Substitutions in a minibinder against a PadR domain-containing protein

The target is the transcription regulator PadR N-terminal domain-containing protein from Alphaproteobacteria.

Target sequence: MDDLRRELNVLAGLSAAPATSFSPVQAQKFFFLCDKEQAAALGGELFNFDAYDYGPFDREVYRMLEKLEHDGYVRIVNPESRYRRYQLTDEGFERGRRQLAKLNGELQGWLEQTSRWVQSLSFGQLVEAIYNKYPQMKKNSVYRFAQG

Starting binder sequence: QRPLTAEQLFFRVVAKLVPPDDSRILHGLYIGAGAADEEGKSDAEFYIEVLRRIGSPEAKEIAAKVAAAKSEDEVYDVFEEALQ

Predicted structure:
């Protein structure tokens, strides 16, 4: 997948969510699920996730979101805080919705449903749900509940 | 008055101590924050955990000073000194 298509599909995914503001863990896990479950429909993987202390992680998720901020599509709220969030600007939302509308309807519905599900969970619920679906992601975990 | 919060200074201390592309430290800083909130850890406990994950002599010394601090004002002073 070329860089422009990857960027537009990231924006489409962000724009599918009920809240256009993502925490760092929500962004990581949502795009992990996109790659594991929808890579073919998206035309390739968006990122390259490895197992870290709390499951799948790719720092390129943050690099992409920082690029989108530089381009005016994302605003990083509270950048020097544990409450850091990645929020779509009006332009980013409109650009993301245009790309989302170009995707097939099943993929669009999956993105909307999955982003809603991710955003409905606490940190611990999200990590545990990922481990239940993808047990191989527990191999470096420090999250004790996930060892079961 | 102070132009930044203790937490904002902390993030700058981390940026001084580690390369900007260290995935393990970035993971600890951003994802570890969510774990700390879930477990009900104080701000100071969070700062200490990240600094111990860095593990350099400077980071360990700062972590010890944060652990000894009696208030957010003292934590702020620890980070301000570390940035000098």
């Amino acid at each position: 997948m070329d860089d422009l298509r990857r960027e537009l599909n990231v924006l489409a995914g962000l724009s599918a969510a009920p809240a256009t503001s993502f925490s760092p863990v929500q962004a990581q896990k949502f795009f992990f699920l996109c790659d594991k479950e929808q890579a073919a429909a998206l035309g390739g993987e968006l990122f390259n996730f490895d197992a870290y202390d709390y499951g799948p992680f790719d720092r390129e998720v943050y690099r992409m979101l920082e690029k989108l901020e530089h381009d005016g599509y994302v605003r990083i709220v509270n950048p020097e805080s544990r409450y850091r969030r990645y929020q779509l600007t009006d332009e980013g939302f409109e650009r993301g919705r245009r790309q989302l509308a170009k995707l097939n309807g099943e993929l669009q519905g999956w993105l909307e449903q999955t982003s809603r599900w991710v955003q409905s969970l606490s940190f611990g619920q999200l990590v545990e749900a990922i481990y239940n679906k993808y047990p191989q992601m527990k191999k470096n975990s420090v999250y004790r509940f996930a060892q079961g | 008055q102070r132009p930044l919060t203790a937490e904002q200074l902390f993030f700058r201390v981390v940026a001084k101590l580690v390369p900007p592309d260290d995935s393990r430290i970035l993971h600890g800083l951003y994802i570890g924050a969510g774990a700390a909130d879930e477990e009900g850890k104080s701000d100071a406990e969070f700062y200490i955990e990240v600094l111990r994950r860095i593990g350099s002599p400077e980071a360990k010394e700062i972590a010890a000073k944060v652990a000894a601090a009696k208030s957010e004002d003292e934590v702020y002073d620890v980070f301000e000194e570390a940035l000098q």

All structures and changes in binding described here are computed predictions, not measurements.

1. Relative to the starting design, P20A makes the predicted interaction neither stronger nor weaker. Neither proline nor alanine keeps a contact with the target from this binder loop, which suggests that the rigid ring matters little here. The starting design remains the running best.

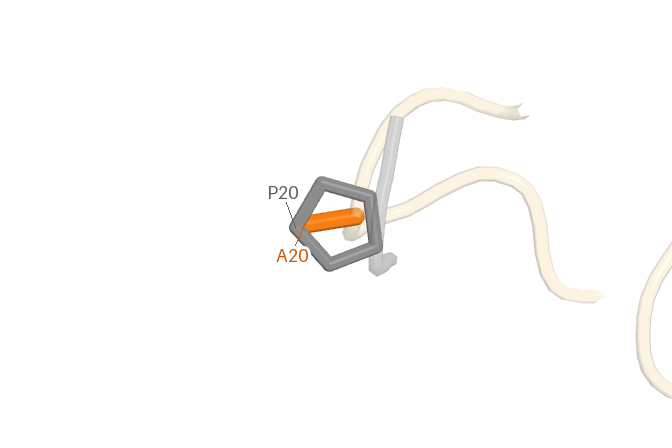
P20A, with no target residue near enough to draw; close-ups show the old side chain in gray, the new one in orange and target residues in blue. Here and below, any dashes link polar atoms that lie close in one sampled model; the description keeps to bonds found in a majority of the models.

2. The predicted outcome of Q8Y is a loss of binding, and glutamine stays. Q8, in the binder's first helix, rests against target E80, whereas the tyrosine cannot be placed reliably. A bulky ring may suit this spot less well than a flexible amide, but the structural cause is uncertain.

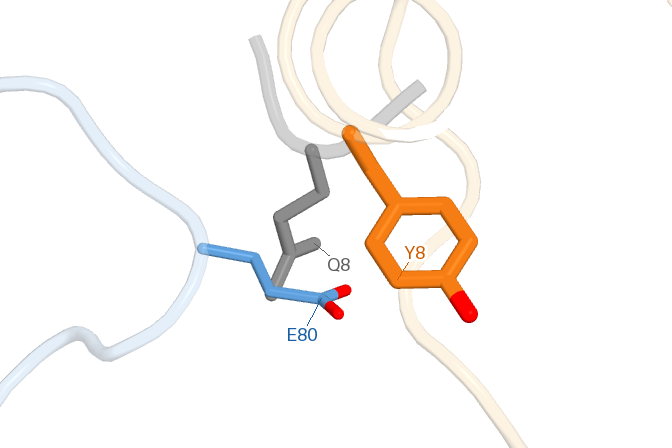
Q8Y beside target E80.

3. Applied to the running best, G28F strongly favors modelled binding and is carried forward. The glycine, in the binder's second helix, has no lasting target contact. Phenylalanine reaches target D53 and Y54, and binder F11 gains contact with target R82. The ring probably fills unused space at the interface, and replacing a flexible glycine may also steady the helix.

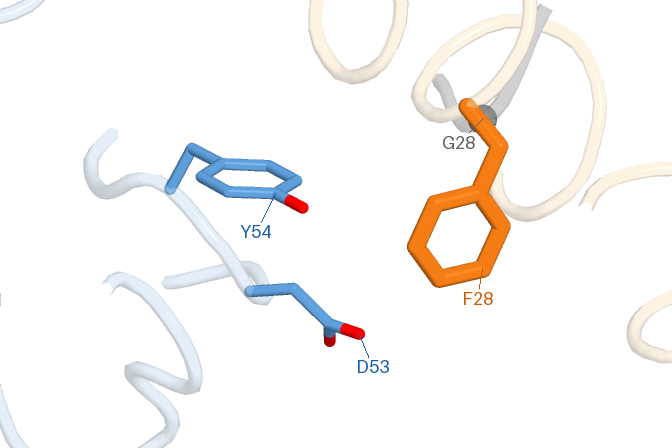
G28F with target D53 and Y54.

4. Predicted engagement of the target by the L29Q variant wanes sharply, so leucine is kept. L29, in the binder's second helix, only grazes target R82. Glutamine holds no target contact, and binder F11 loses its packing against R82. These changes seem small for such a loss; the nonpolar leucine may also support the binder's own fold.

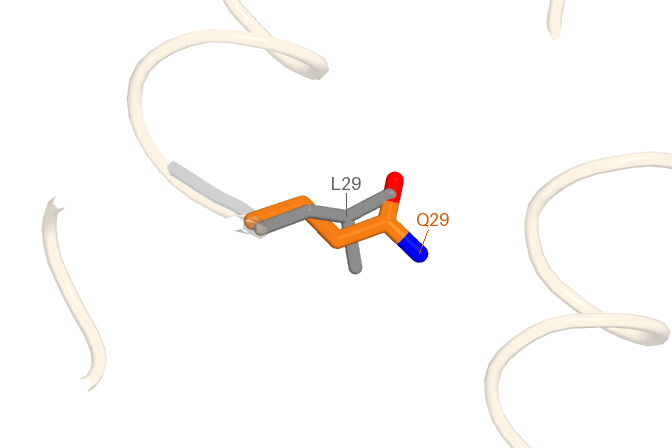
L29Q, with no target residue close enough to show.

5. Adding A6P to the binder is expected to make binding weaker, and it is set aside. Neither residue has a persistent target contact, so the contacts do not explain the result. Proline lacks a backbone amide hydrogen and restricts the chain, and it may disturb the first helix next to binder E7.

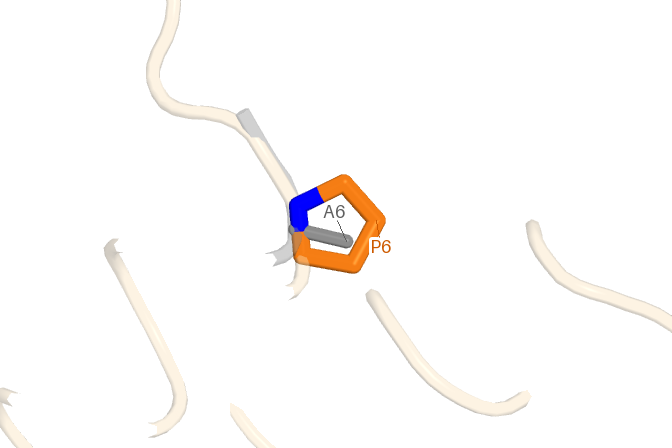
A6P, with no target residue within drawing distance.

6. Relative to the running best, E7K makes the predicted interaction much weaker and is dropped. Binder E7 lies against target S81, hydrogen-bonds to it and to the backbone of target R82, and forms a salt bridge with R82. Lysine gives all this up and merely brushes target E80 and Y83. Reversing the charge probably turns attraction to the arginine into repulsion.

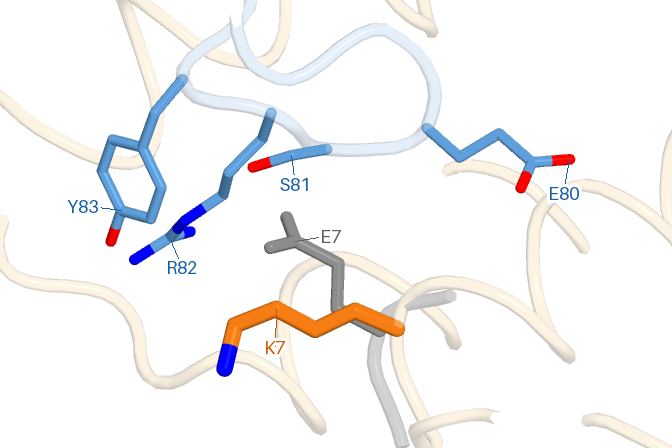
E7K with target E80, S81, R82 and Y83.

7. The computed outcome of E7F with A35I is a large loss of binding, and neither is retained. Phenylalanine lies along target E80, S81 and R82 without the glutamate's polar bonds, and binder F11 loses contact with S81 and R82. In the second helix, isoleucine meets target Y54, F123 and Y143, as alanine does. The missing glutamate is a plausible cause, given round 6, but the two effects are not separated.

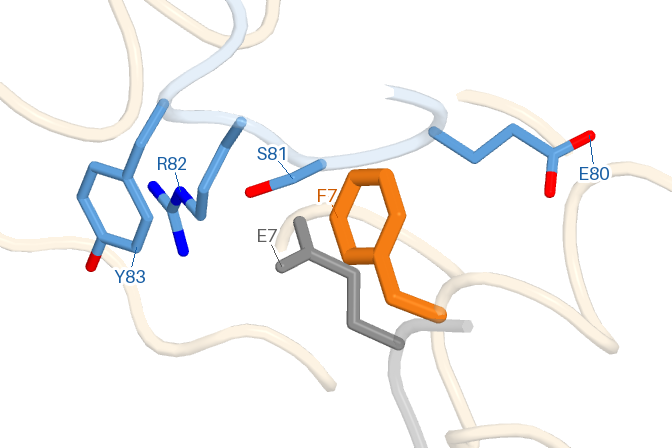
E7F with target E80, S81, R82 and Y83.

8. Applied together, Y30M and A35L strongly disfavor predicted binding, leaving the running best unchanged. Binder Y30 sits against target P24, Y62 and R84 and hydrogen-bonds to R84. Methionine keeps P24 but otherwise turns to target V25, Q28 and F57, without that bond. Leucine loses the alanine's contacts with target Y54, F123 and Y143. Either substitution could account for the loss.

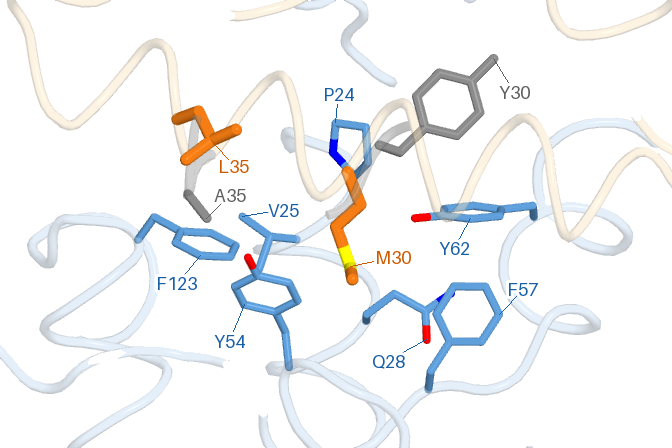
Y30M and A35L among target P24, V25, Q28, Y54, F57, Y62 and F123.

9. With I31D and K41F, modelled engagement of the target intensifies, and both join the running best. I31, in the binder's second helix, touches a largely nonpolar patch of target P24, V25, Y54, F57 and F123. Aspartate retains V25 and Y54 and adds a salt bridge to target K29, while binder H27 gains a hydrogen bond to the backbone of target D53. Binder loop position 41 has no stable target contact before or after. The charge pair may outweigh the lost packing, although a contribution from K41F cannot be excluded.

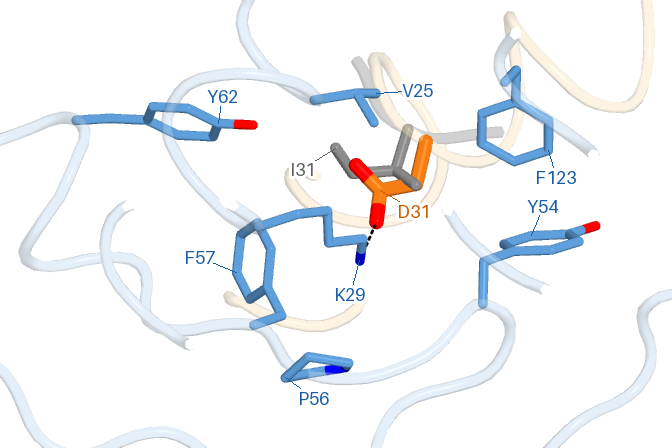
I31D with target residues including V25, K29, Y54 and F123.

10. Adding D31N should weaken predicted binding, so aspartate stays. Asparagine is similar in size but neutral: it still touches target V25 and hydrogen-bonds to target Y62, but loses the Y54 contact and the K29 salt bridge. This comparison suggests that the negative charge itself is useful.

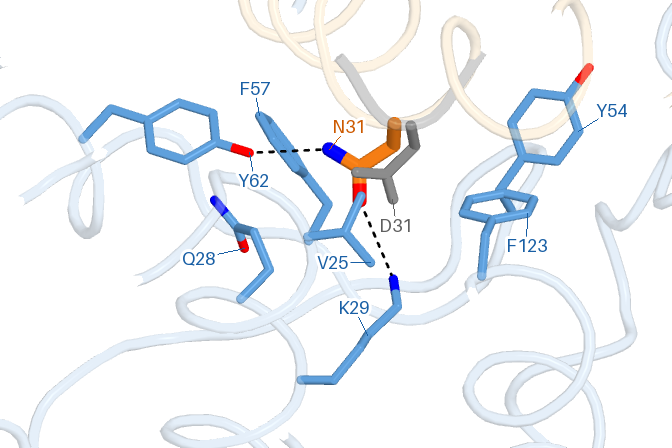
D31N with target residues including V25, K29, Y54 and Y62.

11. Relative to the running best, A35E makes the computed interaction much weaker and is not kept. Glutamate preserves the alanine's contacts with target Y54, F123 and Y143 and adds a hydrogen bond to Y54, while binder D21 loses a salt bridge to target R63. Placing a larger, charged group among aromatic rings probably costs more than the new bond returns.

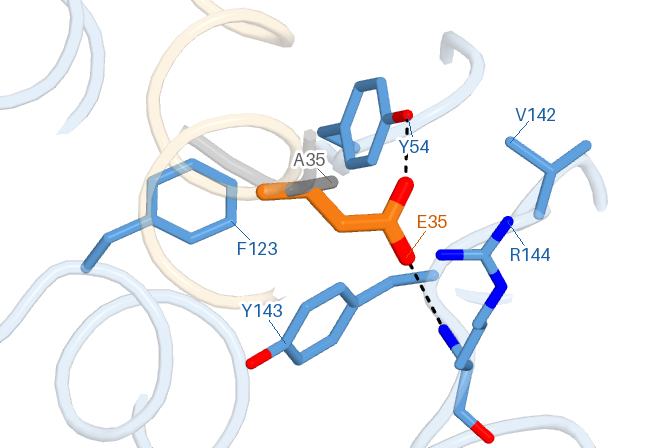
A35E with target residues including Y54, F123 and Y143.

12. The predicted outcome of E7R is a large loss of binding, and glutamate is retained. Arginine settles against target Y83 and abandons the bonds to target S81 and R82. Binder F11 and R12 also lose their packing against target R82 and E80, respectively. As with lysine and phenylalanine, the likely problem is the absence of an acidic partner for R82 at this position.

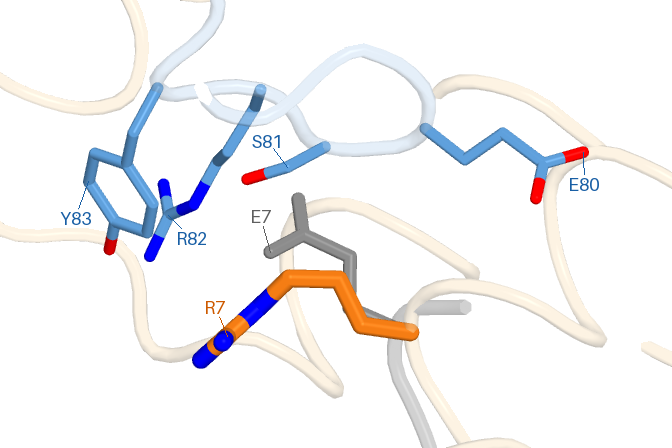
E7R with target E80, S81, R82 and Y83.

13. Applied to the running best, L29I with A35P strongly disfavors modelled binding, and both are discarded. Isoleucine touches target R82 more fully than leucine, and proline keeps the alanine's contacts with target Y54, F123 and Y143. Elsewhere, binder R12, D21 and S23 lose interactions. Proline may distort the second helix, but the β-branched isoleucine could share responsibility.

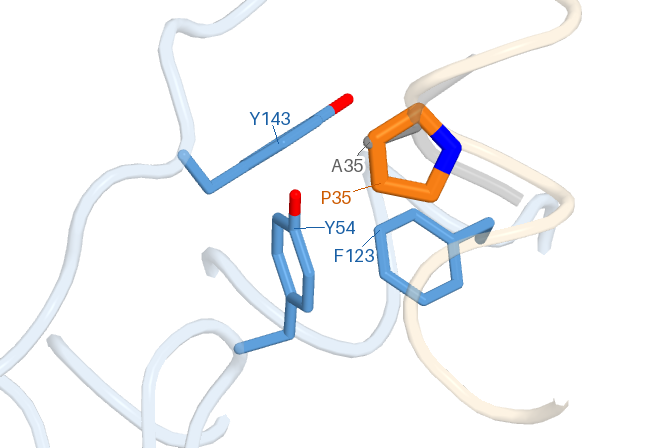
A35P with target Y54, F123 and Y143.

14. Predicted engagement by the H27N variant persists essentially unchanged, and the running best keeps histidine. From the binder's second helix, H27 contacts target Y52, D53, Y54 and F57 and hydrogen-bonds to the backbone of D53 and Y54. Asparagine retains only Y52 and F57, so the histidine's additional contacts appear to bring little net benefit.

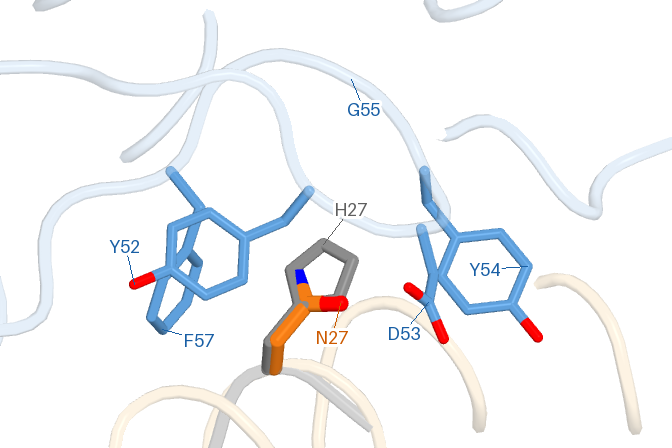
H27N with target Y52, D53, Y54, G55 and F57.

15. Adding F11Y is expected to make binding much weaker, and it is not adopted. F11, in the binder's first helix, lies across target E80, S81 and R82. Tyrosine gains hydrogen bonds to the backbone of S81 and R82, yet R82 loses its packing with this ring and with binder Y30, as well as its salt bridge to binder E7. The added hydroxyl seems to upset the arrangement around the arginine.

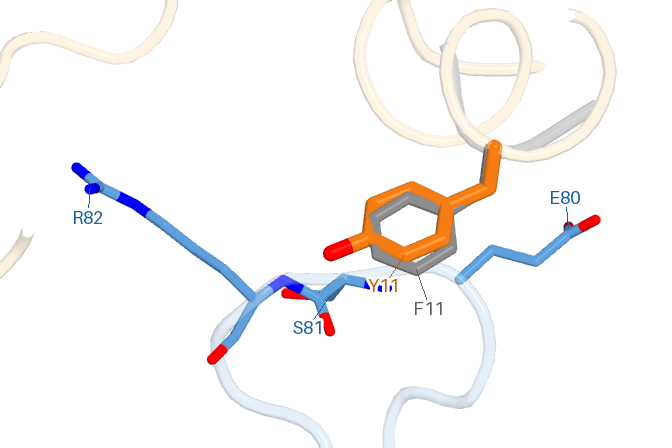
F11Y with target E80, S81 and R82.

16. Relative to the running best, F46Y makes the predicted interaction stronger and is carried forward. Both rings rest against target R82 from the binder's third helix. No new contact appears, and binder D21, S23 and H27 lose interactions, so the contacts do not explain the gain. A more polar ring may simply suit the charged surroundings.

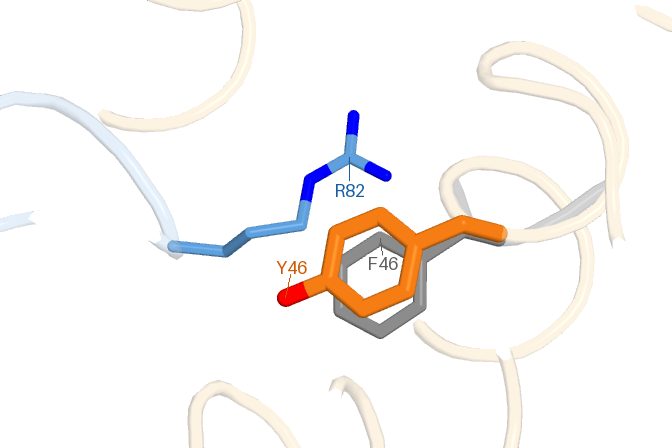
F46Y beside target R82.

17. The computed outcome of F11Y, now alongside binder Y46, is again a large loss of binding, and phenylalanine stays. Tyrosine makes the same backbone hydrogen bonds to target S81 and R82, and R82 again loses its salt bridge to binder E7 and its contact with binder Y30. The repetition supports the inference that the new bonds displace more valuable interactions.

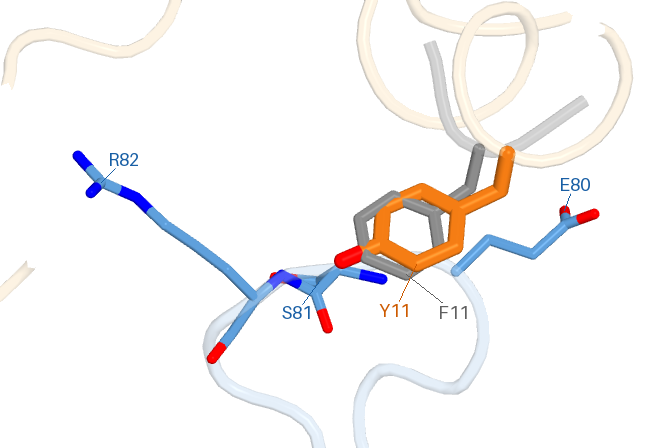
F11Y beside target E80, S81 and R82.

18. With Y30A and D37N, predicted engagement wanes sharply, and neither is kept. Alanine still touches target P24 and Y62 but loses the tyrosine's contacts with target R82 and R84, including the hydrogen bond. At binder position 37, in the second helix, asparagine trades the aspartate's hydrogen bond to target Y83 for bonds to R82, while binder E7 loses its salt bridge to that arginine. Both substitutions alter the surroundings of R82, and either may be responsible.

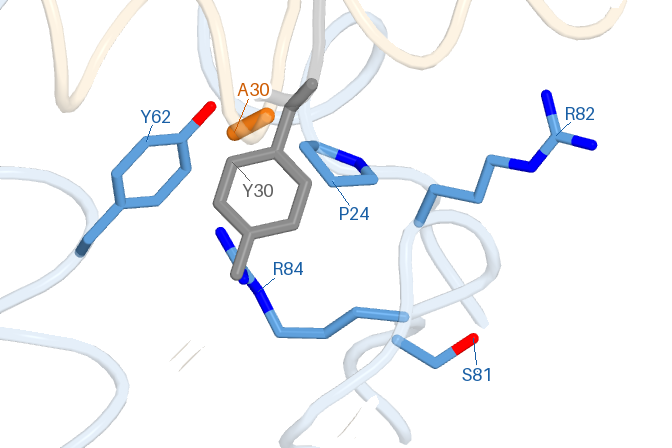
Y30A with target P24, Y62, S81, R82 and R84.

19. Adding D37E and D43Y is expected to make binding much weaker, so both aspartates remain. Binder D37 hydrogen-bonds to target Y83, and binder D43, in the third helix, forms a salt bridge with target R82. Their replacements only skim those residues, and the salt bridge from binder E7 also disappears. Weaker charge pairing around R82 is a likely cause, though neither substitution is tested alone.

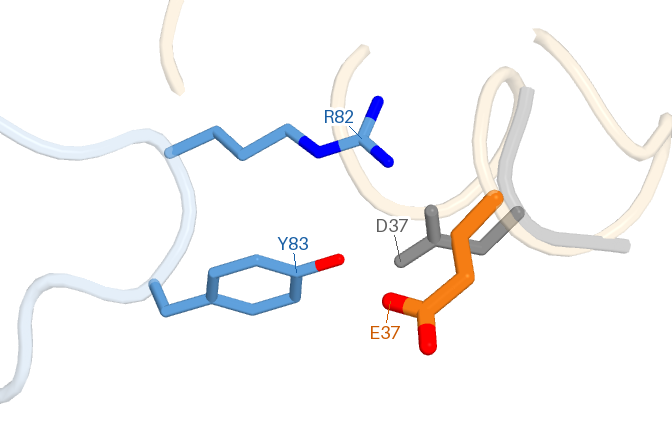
D37E with target R82 and Y83.

The overall best design comes from round 16 and carries G28F, I31D, K41F and F46Y. It is predicted to bind far better than the starting design, and its interface is modelled with confidence.

Final binder sequence: QRPLTAEQLFFRVVAKLVPPDDSRILHFLYDGAGAADEEGFSDAEYYIEVLRRIGSPEAKEIAAKVAAAKSEDEVYDVFEEALQ

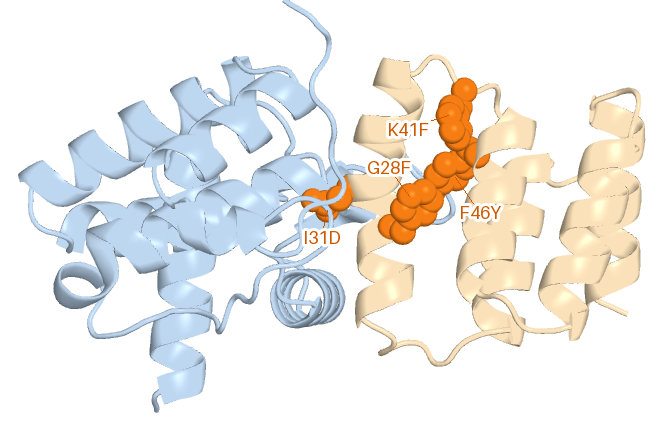
The final complex, with the target in pale blue, the binder in pale orange and side chains that differ from the start as orange spheres.

The predictions favor a binder that surrounds the target loop from E80 to R84, especially R82, with acidic and aromatic side chains. Binder E7 and D43 supply salt bridges, F11, Y30 and Y46 supply rings, and D37 hydrogen-bonds to target Y83. Single substitutions support glutamate at binder position 7, phenylalanine at 11 and tyrosine at 46, whereas the case for Y30, D37 and D43 rests on paired changes. Along the binder's second helix, the predictions favor an aromatic ring at 28 against target Y54, leucine at 29, a negative charge at 31 facing target K29, and a small alanine at 35 among target Y54, F123 and Y143. Binder positions 20 and 27 tolerate the replacements tried.

The changes to avoid in the binder, on these predictions, are a positive charge at 7, tyrosine at 8 or 11, proline at 6, glutamine at 29 and glutamate at 35, where bulkier nonpolar residues and proline are also suspect. An added hydrogen bond is not enough to improve predicted binding when it comes at the expense of the salt bridges to target R82 or K29.